# Editing an antibody Fv against a Fibrobacter nuclease-domain protein

Our target is the Phage-Barnase-EndoU-ColicinE5/D-RelE-like nuclease domain-containing protein from Fibrobacter.

Target sequence: MSKTNSGLFNTNPLSPIAKKAFIQELRNRGEKFNEEKIVFITKDATGQIIWLEKGNNLVGLEHIIQRHSEHFEKAFGFKQEQIPNFLENIISYGEIVSNRIIIKKGRKCFERKYKYNGKYYILAGIGSNGFVVSAYPTTK

Starting antibody: VH: EVQLVESGGGLVQPGGSLRLSCAASGYTISDVDMNWVRQAPGKGLEWVGMINDGRLFKRYNQKFKDRFTISVDKSKNTLYLQMNSLRAEDTAVYYCARGNPEYYRLNLAYWGQGTLVTVSS VL: DIQMTQSPSSLSASVGDRVTITCRASKTVRDNLAWYQQKPGKAPKLLIYSASSLQSGVPSRFSGSGSGTDFTLTISSLQPEDFATYYCQQDLNRRATFGQGTKVEIK

Predicted structure:
């Protein structure tokens, strides 16, 4: 039994009350999202609501797995199925060490680097509305 | 039904060490964000740090990170604050406090009664 | 580090008065702001979370407003039990910082 990785992937489900409140905030802002396909919804260190959907080959969890699952395994030793819970943890609890604002086709987007437990770093592509486009391991 | 009881405070000399305990009941302490907050006599509140043991996550006020360590013993459902190299300015009542997990925020909704640490020659 | 500055440091008021306490953050905390009440010898009590949400069991005469850097706690009609010290607290990035406190005194 390995204790070293269990906490990295241990997520207590967001309470029904908190999840409903975050979803209602997205609705109040007029955001489009697929509630049935939400993998997680949380707040990061900026206080912004951030959510990951199952997505497709271009955005979201499916994109992350298709493009970066080997990268997570090589860099952190994670299995593919551990990635969603790890991302929820690092986005929810991680320190933001950089937040580059970029403009794509007139839209504001973020390249946001998260640090978790002193040694895990990811770079996340986040739409201005808080939608997770992609995420992958990176360096300090 | 949530209860938090601090203990382990007392008189200690400068340079000494002390471990505070916070026994939790009504919930599993490793499932939530737990905090230490202190208050010097006649002064305001000062956040010391937090731990979410189940997520292997800790964060400290930078002022204390080299001298104070927060930990959990989940078999005893107890939060600890290990304080080393104590100074007179560490004299305070130390509170443990828990967020409200229903709202996913570090809103300190539950507090213990506090335990007094006095650092004096 | 985000500093929280409360104003005023103390005030005197009568029962029935409208009391306003302000809190300023050194940089934006969005809506990640809480208010606490503390009476001598007691632990703090949470009043307001997320800038404006009332904690369960707190009387409706308490309200919070603001976002970003400037926040206000209002007591619409001060009651005898409301004489206490009030603290704001930001909780952005799971790193709390308290304001220095505002003492509300009788008279």
């Amino acid at each position: 039994m390995s204790k070293t990785n269990s906490g990295l992937f241990n997520t207590n489900p967001l309470s029904p009350i908190a999840k409903k409140a975050f979803i209602q905030e997205l609705r109040n802002r007029g955001e489009k999202f697929n509630e049935e396909k939400i993998v997680f919804i949380t707040k990061d260190a900026t206080g912004q609501i951030i959510w990951l959907e199952k997505g497709n080959n271009l955005v979201g969890l499916e994109h992350i797995i298709q493009r970066h699952s080997e990268h997570f395994e090589k860099a952190f030793g994670f299995k593919q199925e551990q990635i969603p819970n790890f991302l929820e943890n690092i986005i929810s609890y991680g320190e933001i060490v950089s937040n580059r604002i970029i403009i794509k086709k007139g839209r504001k987007c973020f390249e946001r680097k998260y640090k978790y437990n002193g040694k895990y770093y990811i770079l996340a592509g986040i739409g201005s509305n808080g939608f997770v486009v992609s995420a992958y391991p990176t360096t300090k | 039904e949530v209860q938090l009881v601090e203990s382990g405070g007392g008189l200690v000399q400068p340079g000494g060490s002390l471990r505070l305990s916070c026994a939790a009941s009504g919930y599993t302490i490793s499932d939530v964000d737990m905090n230490w907050v202190r208050q010097a006599p006649g002064k305001g509140l000062e956040w010391v740090g937090m731990i979410n043991d189940g997520r292997l996550f800790k964060r400290y006020n930078q002022k204390f990170k080299d001298r104070f360590t927060i930990s959990v013993d989940k078999s005893k459902n107890t939060l600890y604050l290990q304080m080393n190299s104590l100074r007179a300015e560490d004299t305070a009542v130390y509170y443990c406090a828990r967020g409200n997990p229903e709202y996913y925020r570090l809103n300190l909704a539950y507090w213990g009664q506090g335990t007094l640490v006095t650092v004096s020659s | 580090d985000i500093q929280m500055t409360q104003s005023p440091s103390s005030l005197s008021a009568s029962v029935g008065d409208r009391v306003t306490i302000t809190c300023r953050a050194s940089k934006t905390v969005r809506d990640n702001l809480a208010w606490y009440q503390q009476k001598p010898g007691k632990a703090p009590k949470l009043l307001i979370y997320s800038a404006s949400s009332l904690q369960s069991g707190v009387p409706s005469r308490f309200s919070g407003s603001g976002s970003g850097t400037d926040f206000t706690l209002t007591i619409s009609s001060l009651q005898p039990e409301d004489f206490a010290t009030y603290y704001c607290q930001q909780d952005l990035n799971r790193r709390a910082t308290f304001g220095q406190g505002t003492k509300v005194e009788i008279k």

Nothing here is measured: every structure and every outcome is a computed prediction.

## VL Asn93→Ile

We begin in CDR-L3, numbering each chain sequentially. VL Asn93 rests against target Ala45, and this mutant makes it isoleucine.

Following the edit, the complex shows impaired predicted binding. Isoleucine still meets target Ala45, but neighbouring VL Leu92 loses that contact, so the branched side chain may unsettle the loop. The starting design remains our baseline, the best design so far.

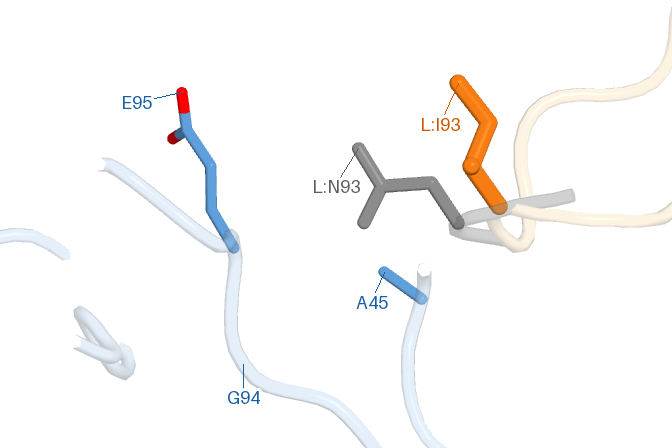
VL Asn93→Ile beside target Ala45, Gly94 and Glu95, with the old side chain gray, the new one orange and target residues blue. Each close-up shows one of several predicted models, with close polar atoms joined by dashes; the text follows the consensus of the predictions, so the two can differ.

## VH Tyr104→Gln / VH Arg105→Gly / VL Leu92→Tyr

In CDR-H3, VH Tyr104 lies against target Leu14 and Phe22 and hydrogen-bonds to Thr42 and Ser92. VH Arg105 sits near target Lys43, while VL Leu92 covers target Ala45 and Thr46.

Under these edits, modelled binding is better, and we have a new baseline. The glutamine bonds to target Thr42 and touches Leu14 and Lys43, and the new tyrosine leans on target Thr46. Glycine makes no lasting contact but removes a positive charge near target Lys43. That plausibly relieves repulsion, though we cannot credit any edit alone.

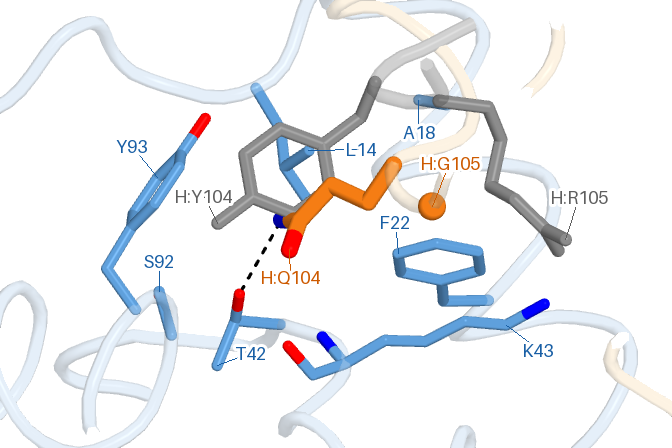
VH Tyr104→Gln / VH Arg105→Gly near target Leu14, Phe22, Thr42 and Lys43.

## VH Gln104→Trp

Now put tryptophan in place of that glutamine, which touches target Leu14, Thr42 and Lys43. What do you expect?

Bottom line on this edit: far poorer predicted binding, so we keep glutamine. The complex cannot be modelled reliably, leaving no contacts to read. Perhaps the indole is too bulky, and it cannot reproduce an amide's hydrogen bonding.

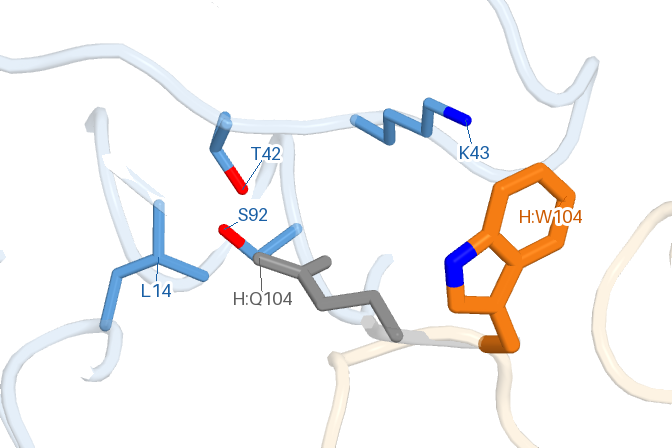
VH Gln104→Trp with target Leu14, Thr42, Lys43 and Ser92.

## VH Leu56→Asn / VL Arg30→Asn

VH Leu56, in CDR-H2, sits on target Gly7. VL Arg30, in CDR-L1, bonds to the target's Thr46 backbone and lies along Thr46 and Gln48.

Following both swaps to asparagine, the complex shows improved computed binding, and we carry them forward. VL Asn30 keeps the backbone bond, while VH Asn56 only grazes target Gly7, Tyr116 and Asn117. The contacts don't explain the gain, although a shorter side chain may make the same bond with less loss of freedom.

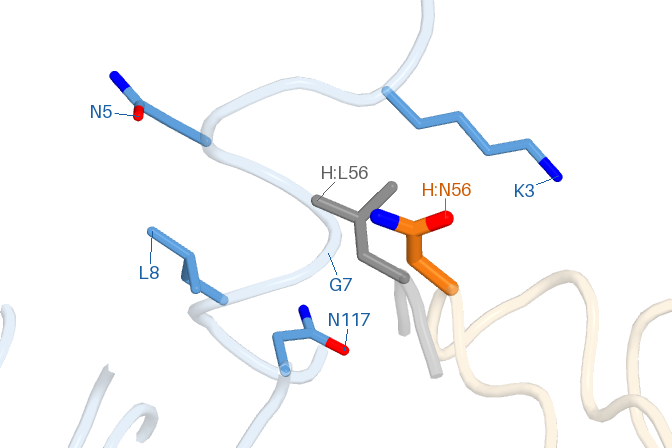
VH Leu56→Asn near target Asn5, Gly7 and Asn117.

## VL Asn32→Leu

Staying in CDR-L1, we take VL Asn32, which also bonds to the target's Thr46 backbone, and make it leucine.

Under this edit, predicted binding is better, so leucine joins the baseline. It gives up the hydrogen bond and settles against target Thr46 and Gly47. Glycine leaves the backbone accessible, and a nonpolar side chain may fit that surface well.

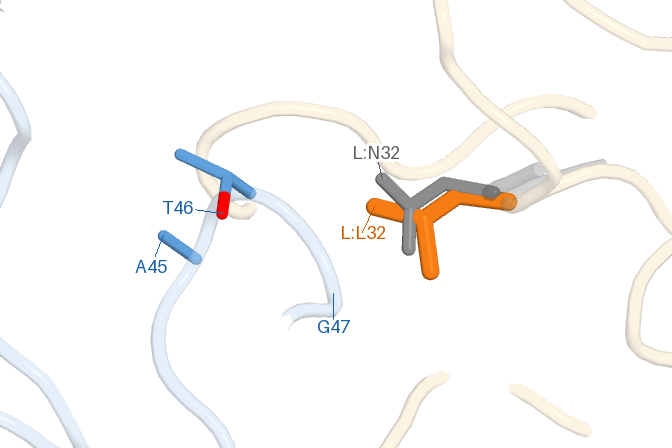
VL Asn32→Leu beside target Ala45, Thr46 and Gly47.

## VL Leu32→Arg

Suppose that leucine, lying on target Thr46 and Gly47, becomes arginine.

The bottom line is poorer modelled binding, and leucine stays. Arginine spans target Ala45 to Gly47 and bonds to the Asp44 backbone, but VH Gln104 loses a bond it makes to the target's Lys43 backbone in the baseline. That loss, or the cost of partly burying a charge, may outweigh the added contact.

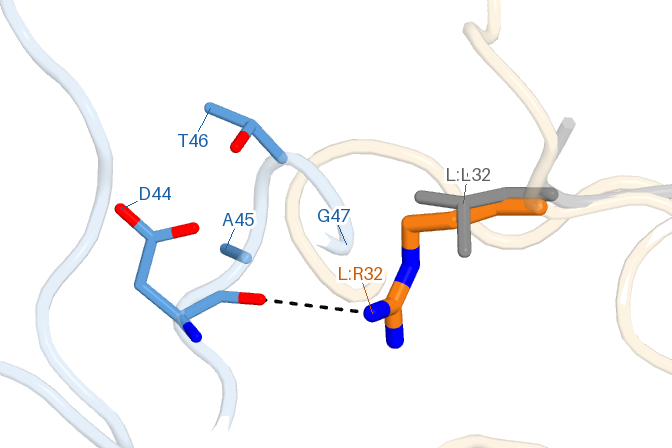
VL Leu32→Arg alongside target Asp44 through Gly47.

## VH Asn56→Gln / VH Pro101→Trp / VL Leu32→His

In the baseline, VH Asn56 rests on target Gly7, VH Pro101 in CDR-H3 skims target Ser15 and Ala18, and VL Leu32 covers target Thr46 and Gly47.

Following these edits, the complex shows severely impaired predicted binding, and we drop them. No trustworthy arrangement emerges. Trading proline for tryptophan could reshape CDR-H3, but either other edit could be responsible.

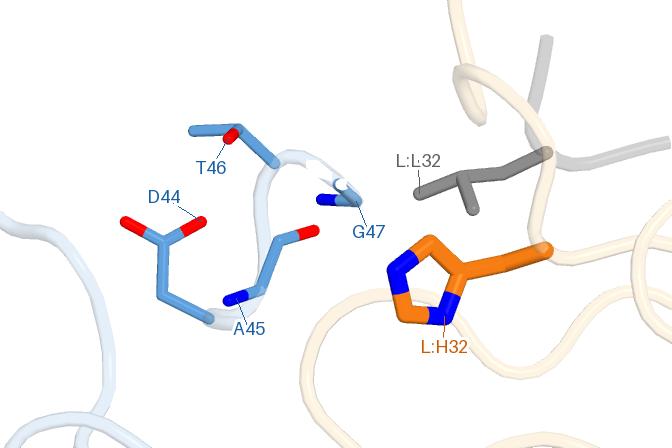
VL Leu32→His with target Asp44 through Gly47.

## VH Arg59→Lys / VL Tyr92→His

VH Arg59, in CDR-H2, just brushes target Tyr93 and Glu95, and VL Tyr92 leans on target Thr46.

Under this pair, computed binding is worse, so the baseline holds. Lysine hardly reaches target Glu95, and histidine only skims target Ala45 and Thr46. Looser packing at VL 92 may be the cost, despite gains elsewhere that include a salt bridge from VL Arg95 to target Glu95.

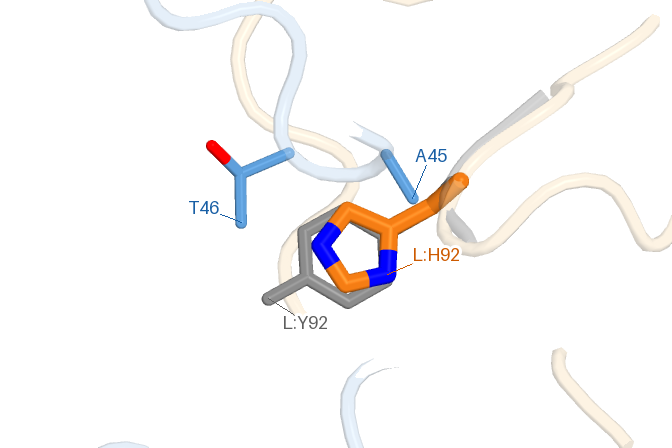
VL Tyr92→His beside target Ala45 and Thr46.

## VH Gln104→Tyr / VL Tyr92→Leu

Here two starting residues return. They replace VH Gln104, which touches target Leu14 and bonds to Thr42 and the Lys43 backbone, and VL Tyr92, which meets target Thr46.

Bottom line on the reversal: much poorer predicted binding, and we discard it. Tyrosine keeps only target Leu14, while leucine makes glancing contact with target Ala45 and Thr46. VH Gly105 is still present, so the baseline's glutamine and tyrosine, as a pair, appear to matter beyond any charge relief.

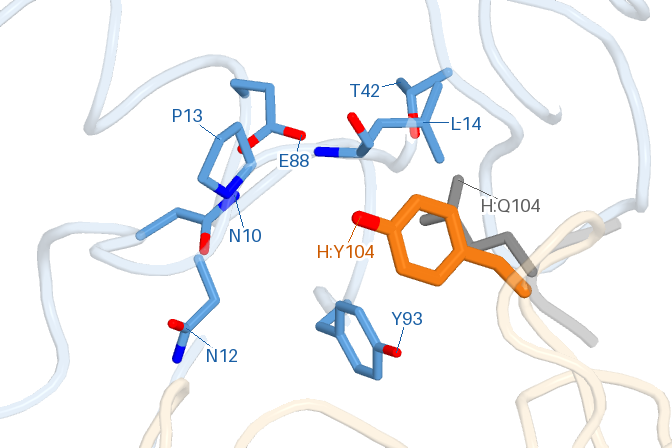
VH Gln104→Tyr near target Leu14, Thr42 and Tyr93.

## VH Arg59→Asn / VH Gln104→Leu / VL Arg94→Trp

This mutant changes the lightly engaged VH Arg59 and the hydrogen-bonding VH Gln104. It also replaces VL Arg94 in CDR-L3, which lies against target Tyr93 and bonds to the Ser92 backbone.

Following these edits, modelled binding is impaired, and none is kept. Tryptophan preserves VL Arg94's contacts and adds target Ala45, while asparagine finds no steady partner. Leucine touches target Leu14, Ser92 and Tyr93 without hydrogen bonds, and VH Arg55 loses its salt bridge to target Glu88. Extra packing seems not to repay the polar losses.

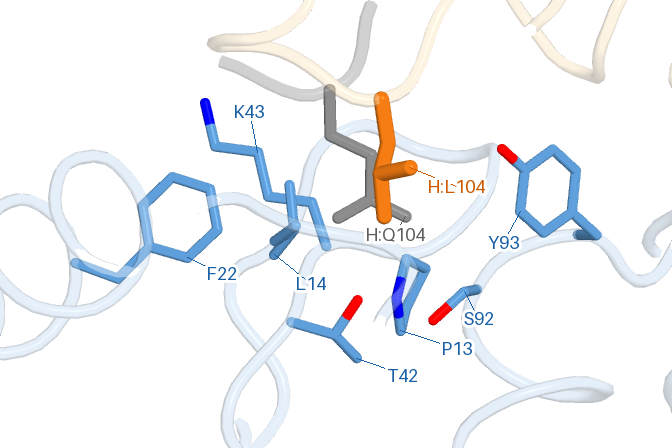
VH Gln104→Leu among target Leu14, Thr42, Ser92 and Tyr93.

## VH Gln104→Tyr / VL Leu32→Asn / VL Tyr92→Leu

Now three positions revert: VH Gln104, at target Leu14, Thr42 and Lys43, and VL Leu32 and Tyr92, both against target Thr46.

Under this combination, predicted binding is far worse, and the baseline stands. The binder has no dependable placement, but the result agrees with the double reversal and the earlier preference for leucine at VL 32.

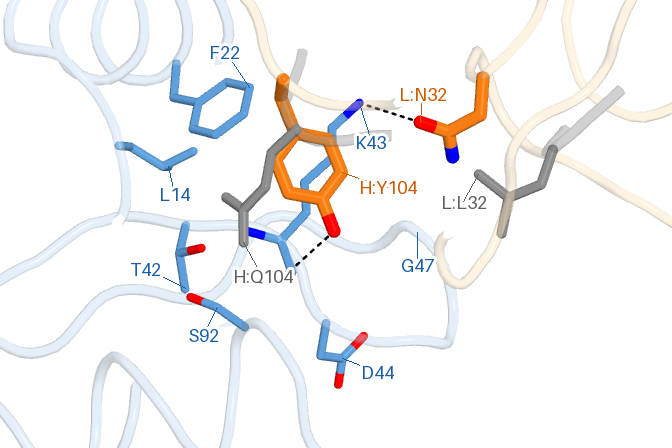
VH Gln104→Tyr / VL Leu32→Asn with target Leu14, Thr42, Lys43 and Gly47.

## VH Phe57→Leu / VH Glu102→Met / VL Arg94→Leu

VH Phe57, in CDR-H2, presses on target Tyr93 and Tyr116, and VH Glu102, in CDR-H3, on target Ile17. VL Arg94 engages target Ser92 and Tyr93.

Bottom line on this set: far poorer computed binding, so we leave it behind. The new contacts are uncertain. Changing two neighbours of target Tyr93 is a plausible cause, though we cannot clear the methionine.

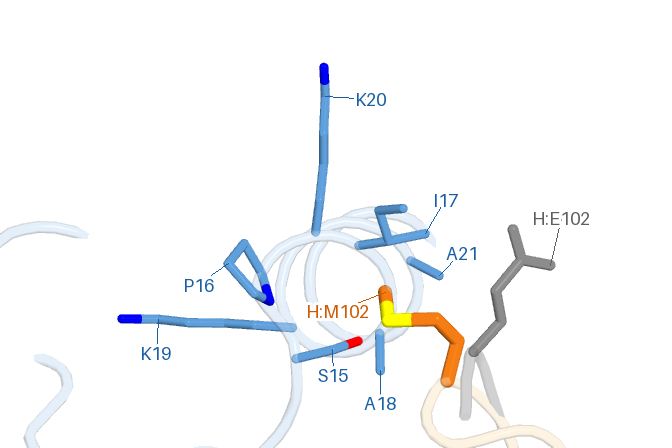
VH Glu102→Met, laid onto the baseline's pose, near target Ser15, Ile17 and Ala18.

## VH Arg55→Leu / VH Tyr103→Phe / VL Asn30→Arg

VH Arg55, in CDR-H2, pairs with target Glu88, hydrogen-bonds to Asn89, lies on Tyr93 and bonds through its own backbone to Tyr116. VH Tyr103 brushes target Ala18, Phe22 and Lys43, and VL Asn30 bonds to the target's Thr46 backbone.

Following these edits, the complex shows greatly impaired predicted binding, and the baseline is unchanged. Without a reliable structure, we can only suspect the loss of VH Arg55's polar contacts.

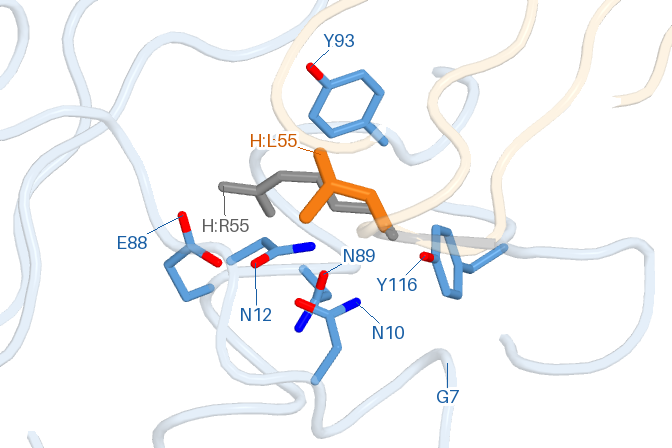
VH Arg55→Leu, overlaid on the baseline's pose, with target Glu88, Asn89, Tyr93 and Tyr116.

## VH Arg55→Gln

What if only VH Arg55 changes, offering target Glu88, Asn89 and Tyr93 a polar but neutral glutamine?

Under this edit, modelled binding is far worse, and arginine stays. Again there is no credible pose, but now the loss traces to one position. Glutamine probably lacks the charge and reach this site needs, as would leucine.

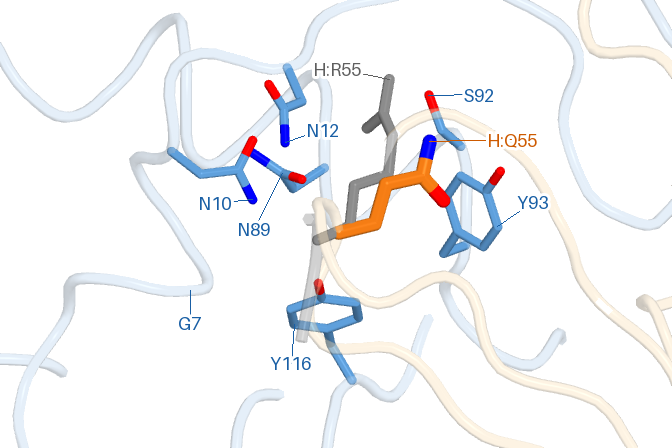
VH Arg55→Gln, placed on the baseline's pose, with target Asn89, Tyr93 and Tyr116.

## The resulting design and what this target wants

The best design carries VH Leu56→Asn / VH Tyr104→Gln / VH Arg105→Gly / VL Arg30→Asn / VL Asn32→Leu / VL Leu92→Tyr. It is predicted to bind far better than the start, with a confidently modelled interface.

Final sequence: VH: EVQLVESGGGLVQPGGSLRLSCAASGYTISDVDMNWVRQAPGKGLEWVGMINDGRNFKRYNQKFKDRFTISVDKSKNTLYLQMNSLRAEDTAVYYCARGNPEYQGLNLAYWGQGTLVTVSS VL: DIQMTQSPSSLSASVGDRVTITCRASKTVNDLLAWYQQKPGKAPKLLIYSASSLQSGVPSRFSGSGSGTDFTLTISSLQPEDFATYYCQQDYNRRATFGQGTKVEIK

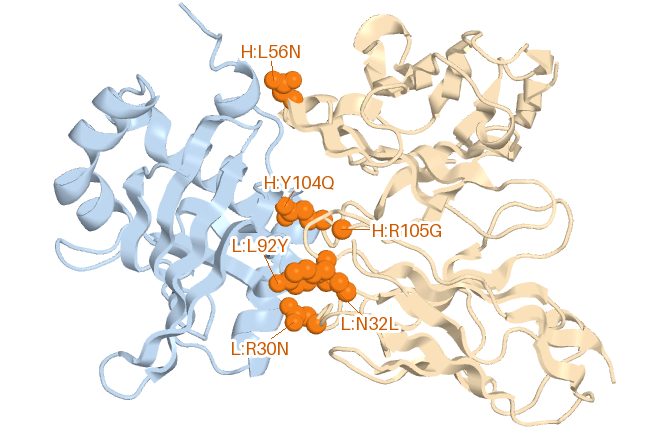
The whole final complex, with the target pale blue, the binder pale orange and side chains that differ from the start as orange spheres.

So what do the predictions favor? They favor keeping target Tyr93 surrounded by VH Asp33, Asn52, Arg55 and Phe57, together with VL Arg94. The clearest case is VH Arg55, whose long, positive side chain reaches target Glu88. VH Asp33 and Asn52 supply hydrogen bonds but go untested.

At VH 104, they favor glutamine, an amide that bonds to target Thr42 and the Lys43 backbone. Around target Thr46, they favor nonpolar leucine at VL 32, and beside target Ala45, asparagine at VL 93. VH Asn56, VH Gly105, VL Asn30 and aromatic VL Tyr92 have support only in combination with other edits.

They argue against glutamine at VH 55, bulky aromatics at VH 104, arginine at VL 32 and isoleucine at VL 93. And as arginine at VL 32 shows us, a side chain can touch more of this target while predicted binding falls.